The target is the mini-circle protein. The site considered here combines helical surface, rich in aromatic side chains, with neighbouring loops.

Target sequence: MRPAGTADERAMLGGWLDWQRATVRMKCAGLTDDQARQALLPSSPRMTVATLVAHLRWAELAWFEVSFLGRQDLAYQDPLELAPPGTPLDRLLDEYDAQCARSREIVAAHQLDELEAWAPEGLELVSLRWIVLHLVEETARHLGHLDALRELTDGTTSY

Starting minibinder: SKEELEELLEDNIGNVGFIELLLEKYALAADSNIQSPAGESIIDMLAFIRDFLEDNGLEDFIDPDTQQRARDVQDEYEELNFDDDD

Here is the predicted structure of the unmutated complex.
Amino acid sequence: MRPAGTADERAMLGGWLDWQRATVRMKCAGLTDDQARQALLPSSPRMTVATLVAHLRWAELAWFEVSFLGRQDLAYQDPLELAPPGTPLDRLLDEYDAQCARSREIVAAHQLDELEAWAPEGLELVSLRWIVLHLVEETARHLGHLDALRELTDGTTSY
Amino acid sequence: SKEELEELLEDNIGNVGFIELLLEKYALAADSNIQSPAGESIIDMLAFIRDFLEDNGLEDFIDPDTQQRARDVQDEYEELNFDDDD
Repeated sequence: MRPAGTADERAMLGGWLDWQRATVRMKCAGLTDDQARQALLPSSPRMTVATLVAHLRWAELAWFEVSFLGRQDLAYQDPLELAPPGTPLDRLLDEYDAQCARSREIVAAHQLDELEAWAPEGLELVSLRWIVLHLVEETARHLGHLDALRELTDGTTSY
Repeated sequence: SKEELEELLEDNIGNVGFIELLLEKYALAADSNIQSPAGESIIDMLAFIRDFLEDNGLEDFIDPDTQQRARDVQDEYEELNFDDDD
């Protein structure tokens, strides 16, 4: 559910991101594990429903835990661990939802103006507010990819 | 510096997610600095990361959308500032 149009900033930002997060699971509903692994975009053959969900989980972890909290020990990502062969789509979605819950706890515990703990050399630090908005953007763009994959798989369209 | 970035990338070659985060952060910063003196240094670092991905066969493991963002901002920099090879 989207936030009320008169919600305060924190409720607005958190609510829009949560709407995008919930939409990820909704757009995967009814897909088989085989369908989730189909490479249907000719110019992006490794972009599948499964890899998009895994990528979105990583994006949440990378921005809120690695970048904002400075948890460099969490930066390790084996390519085979993002969406390991044979992992059911429901497990990938459950892992995404679990990471989103951790991300919510981080946002709840910090001020929106607080700067991230880490950025690479030469780059300015961004605020938690900036990170939340970036995740709204990132998730929405990949929901567009998910819509395209879903339509190519079984003709389903939705908003 | 490029030397420090090269060492960081080599030390983390098995950590594709971290390399992806580096690529994304430099691409986003480049967009914000496209016409500034800082932009040249940021674009150089971005280009170095892209070359590292290609040289080490890592492109297939990096989010295509992130790579497209990096390509687009590098191309835009070249269009706006390309009178010589900086």

All structures and binding effects here are computed predictions, not measurements. Each trial edits the parent sequence, the best binder so far, and is compared with it. Residues belong to the binder unless marked as the target's.

## Trial 1: S1G + Q68R

S1G + Q68R is expected to improve binding. In helix 4, Q68 has no stable contact, whereas the longer arginine hydrogen-bonds to target S44. The N-terminal glycine keeps serine's backbone hydrogen bond to target E121. The new bond is a plausible cause, though neither edit is tried alone. Both enter the parent sequence.

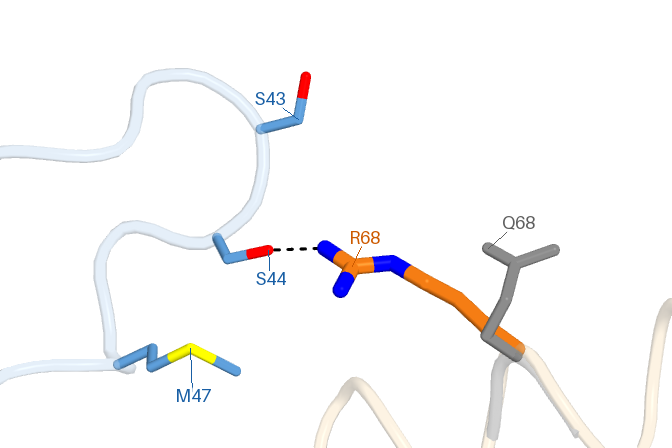
Q68R near target S43, S44 and M47, with the old side chain gray, the new one orange and target residues blue. Dashes in these pictures mark polar contacts in a single prediction; a bond that most other predictions lack is treated as absent in the text.

## Trial 2: N15H + E24T + L28W

In predicted binding, N15H + E24T + L28W is a large step backward. In helix 2, the short threonine loses E24's hydrogen bonds to target W63 and H134. L28 touches both of those and target W130, but the bulky tryptophan meets only the last. Loop residue 15 gives up its hydrogen bonds to the target backbone, and the binder shifts position.

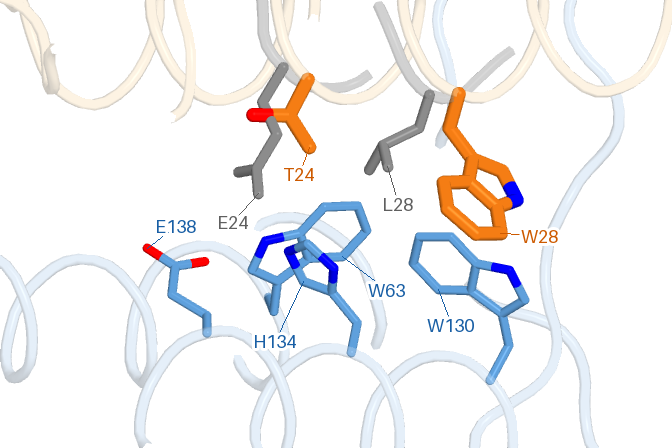
E24T + L28W near target W63, W130, H134 and E138.

## Trial 3: L21E + D65Q + R69K

Consider L21E + D65Q + R69K: predicted affinity falls sharply. L21, in helix 2, sits against target A62, W63, V66 and W118. Glutamate retains only the alanine contact, and its charge probably suits this nonpolar patch poorly. Helix 4 also loses salt bridges, from D65 to target R141 and from R69 to target E137.

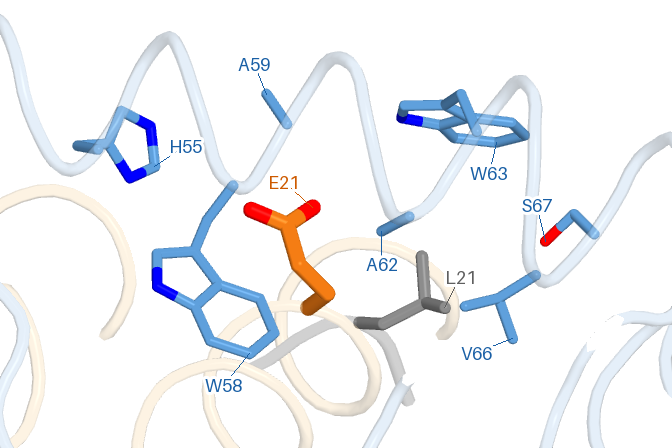
L21E near target A62, W63 and V66.

## Trial 4: L21F + P64E

The L21F + P64E variant shows essentially unchanged predicted binding. Phenylalanine keeps position 21 hydrophobic, trading target V66 for target S67. In helix 4, P64 touches only target S44, while glutamate adds contacts that include a salt bridge to target R46. These bring no net gain here, and neither edit is kept.

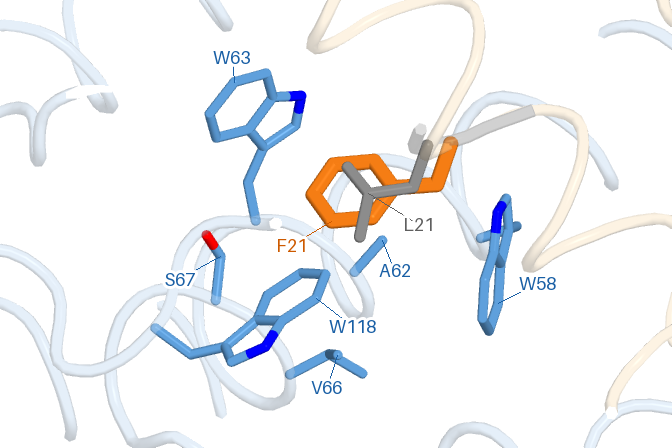
L21F near target A62, W63, V66, S67 and W118.

## Trial 5: E20D + L21I + R68M

The binder is altered by E20D + L21I + R68M, and its modelled grip loosens. Isoleucine, branched near the backbone, loses leucine's contacts with target V66 and W118. Methionine cannot replace R68's hydrogen bond to target S44. Position 20 only grazes the target before and after, so the other edits are likelier causes.

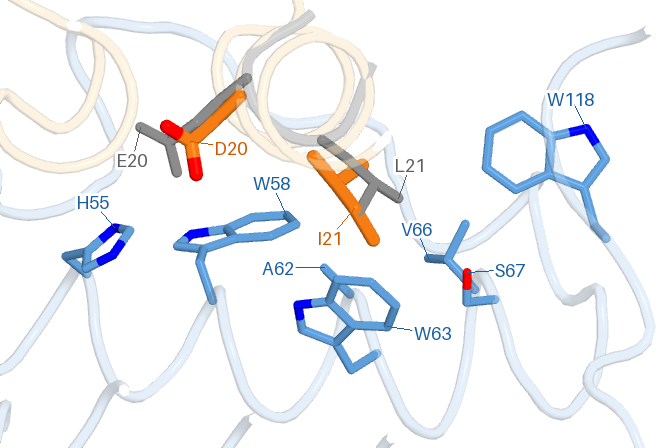
L21I + E20D near target H55, W58, A62, W63, V66 and W118.

## Trial 6: G14N + F61Y

G14N + F61Y is expected to leave binding about as it is. Both positions lie in loops. Asparagine merely brushes target Q77 and D78, and tyrosine rests on target P79 as phenylalanine does, its hydroxyl finding no partner.

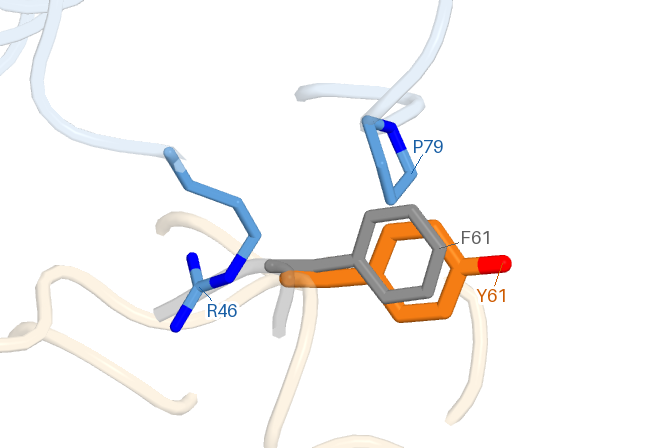
F61Y near target R46 and P79.

## Trial 7: D60E + F61K + P64E

In predicted binding, D60E + F61K + P64E improves on the parent sequence. E64 lies along target S44, P45 and R46, forming a salt bridge and a hydrogen bond with that arginine. E60 keeps the backbone bond to target R46, and K61 still meets target P79. Elsewhere, N15 and V16 gain hydrogen bonds to target Q77 and Y76, respectively.

P64E brings no gain alongside L21F, so it cannot take sole credit. All three edits are carried forward.

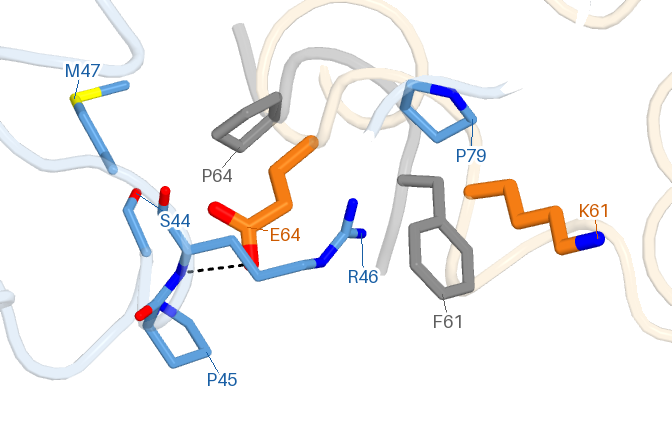
P64E + F61K near target S44, P45, R46 and P79.

## Trial 8: F18A + L22I + K61R

With F18A + L22I + K61R, predicted affinity is neither raised nor lowered. In helix 2, alanine gives up F18's packing against target Q72 and W118, while I22 preserves contact with target W118 and P120. R61 adds a hydrogen bond to the backbone of target Q77. Gains and losses may cancel.

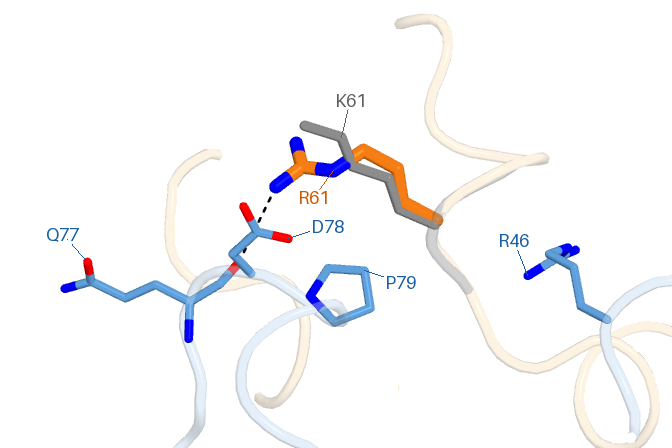
K61R near target Q77, D78 and P79.

## Trial 9: Y26R + R68K

The Y26R + R68K variant shows reduced predicted binding. In helix 2, R26 keeps tyrosine's contacts with target E121 and L123 but loses target P120. Lysine preserves the charge at 68 but not the hydrogen bonds to target S43 and S44, suggesting that arginine's reach and multiple donors matter.

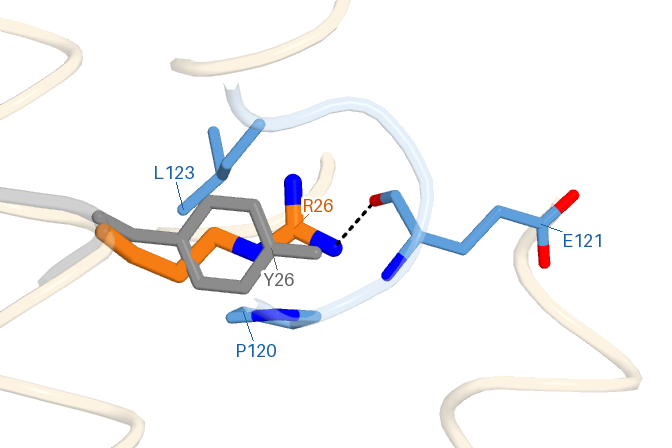
Y26R near target P120, E121 and L123.

## Trial 10: L21I + E24M + D65Y

L21I + E24M + D65Y greatly loosens the binder's modelled grip. Methionine cannot make E24's hydrogen bonds to target W63 and H134, and tyrosine forfeits D65's salt bridge to target R141. The binder shifts, with I21 meeting target W58 and W118 but leaving target W63. The lost polar pairings probably outweigh any added hydrophobicity.

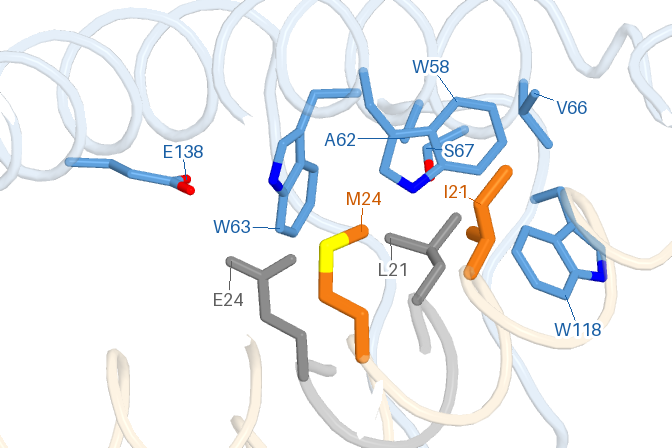
L21I + E24M near target W58, A62, W63, V66 and W118.

## Trial 11: G1L + K25G + I42V

G1L + K25G + I42V is expected to weaken binding greatly. K25, in helix 2, lays its carbon chain against target W63, W118 and P120, while its amine pairs with target S67 and E116. Glycine loses nearly all of this and may destabilize the helix. The other changes look milder: L1 swaps a hydrogen bond for packing on target E121, and V42 in helix 3 still touches target L123.

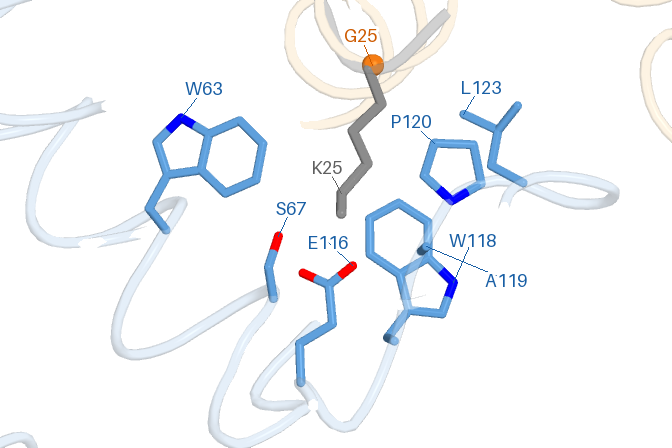
K25G near target W63, S67, E116, W118 and P120.

## Trial 12: K25E + E59K

In predicted binding, K25E + E59K is a step backward. E25 retains contact with target W63, S67 and P120 but loses target W118, and the salt bridge to target E116 becomes a meeting of like charges. That reversal is the likelier cause, since loop residue 59 keeps its backbone bond to target R46.

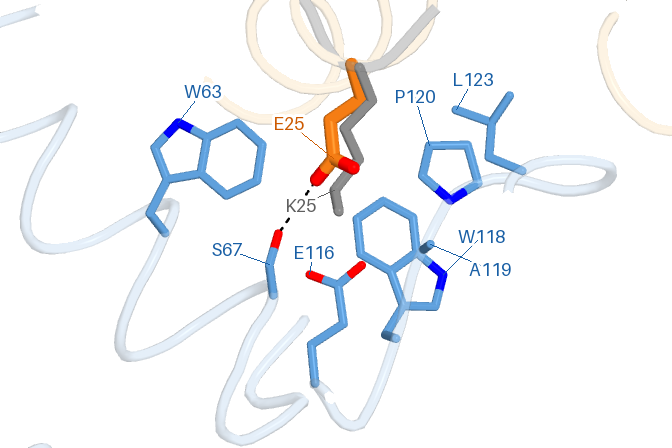
K25E near target W63, S67, E116 and P120.

## Trial 13: E60K + I62V

Consider E60K + I62V: predicted affinity stays about level. Both loop positions hydrogen-bond to target R46 through their backbone before and after, which may explain why even a charge reversal is tolerated.

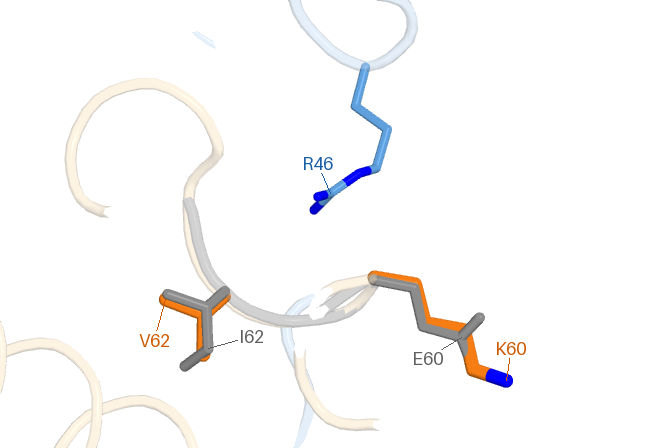
I62V + E60K near target R46.

## Trial 14: F18I + E20Q + L21N

The F18I + E20Q + L21N variant shows much weaker predicted binding. Small, polar N21 scarcely reaches the hydrophobic patch that leucine covers. Q20 loses glutamate's hydrogen bonds to target W58 and Y76, touching target P79 instead. I18 leaves target Q72 and W118 for target A75. Helix 2 thus loses several neighbouring anchors together.

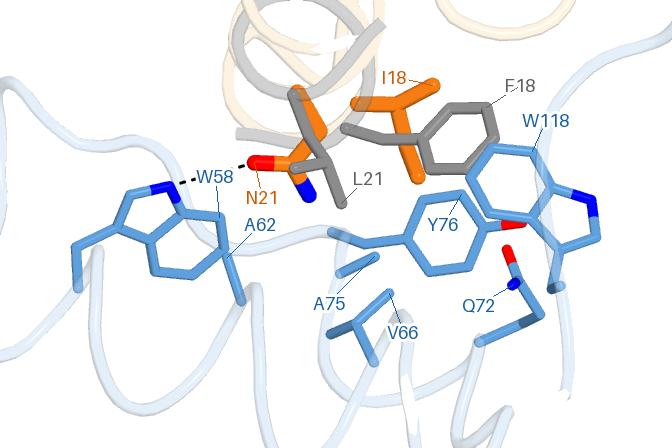
L21N + F18I near target A62, V66, Q72, A75 and W118.

## Trial 15: N15H + Y26I + E60Q

N15H + Y26I + E60Q keeps the modelled grip much as it is. H15 packs against target Q77 instead of hydrogen-bonding, and Q60 retains the backbone bond to target R46. I26 loses tyrosine's hydrogen bond to target E121 and most of its packing. New contacts, including M45 with target L123 and L28 with target W130, may compensate.

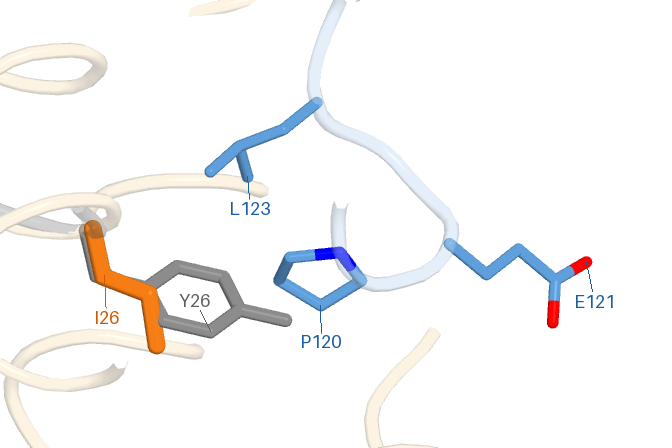
Y26I near target P120, E121 and L123.

## Trial 16: F18H + K25H

F18H + K25H is expected to weaken binding. H25 still meets target W63, S67 and P120, but this shorter, mostly neutral side chain loses target W118 and the salt bridge to target E116. H18 keeps target W118 while trading target Q72 for A75. The missing bridge again seems a likely contributor.

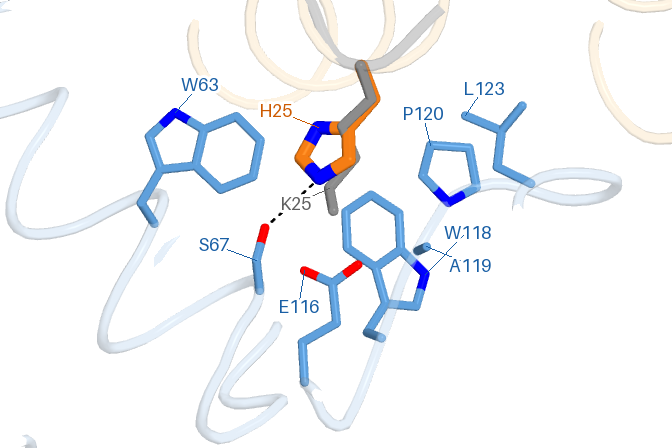
K25H near target W63, S67, E116, W118 and P120.

## Trial 17: L21E + E24Q + D63N

In predicted binding, L21E + E24Q + D63N falls behind the parent sequence. E21 loses target W63 and V66 and brings negative charge near target E138. Q24 hydrogen-bonds to that glutamate but gives up target W63 and H134. Loop residue 63 touches target H55 either way, so the helix 2 losses probably dominate.

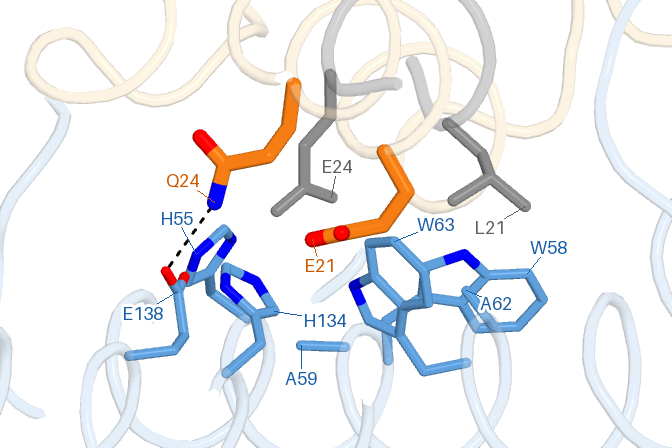
L21E + E24Q near target A62, W63, H134 and E138.

## The resulting design

The best design comes from trial 7 and carries S1G + D60E + F61K + P64E + Q68R. It is predicted to bind better than the start, through a confidently modelled interface.

Final sequence: GKEELEELLEDNIGNVGFIELLLEKYALAADSNIQSPAGESIIDMLAFIRDFLEDNGLEEKIDEDTQRRARDVQDEYEELNFDDDD

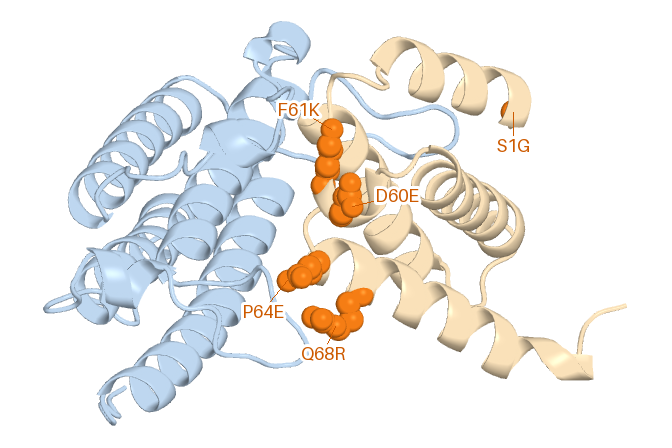
The final complex, with the target pale blue, the binder pale orange and side chains that differ from the start as orange spheres.

## What this target wants

The predictions favor a binder centred on helix 2, although combined edits make each position's role an inference. Position 21 suits leucine, or possibly phenylalanine, against target A62 and W63. Position 24 suits glutamate, bonding to target W63 and H134. Position 25 suits lysine, combining nonpolar packing with a salt bridge to target E116.

In helix 4, the models favor R68 beside target S43 and S44, D65 opposite target R141, and E64 at target R46 when accompanied by E60 and K61. Loop positions 60 to 62 appear tolerant, and the rings at 18 and 26 seem replaceable in some combinations.

The predictions argue against polar residues or isoleucine at 21, and against replacing E24, K25, D65 or R68, even with similar side chains such as glutamine at 24 or lysine at 68.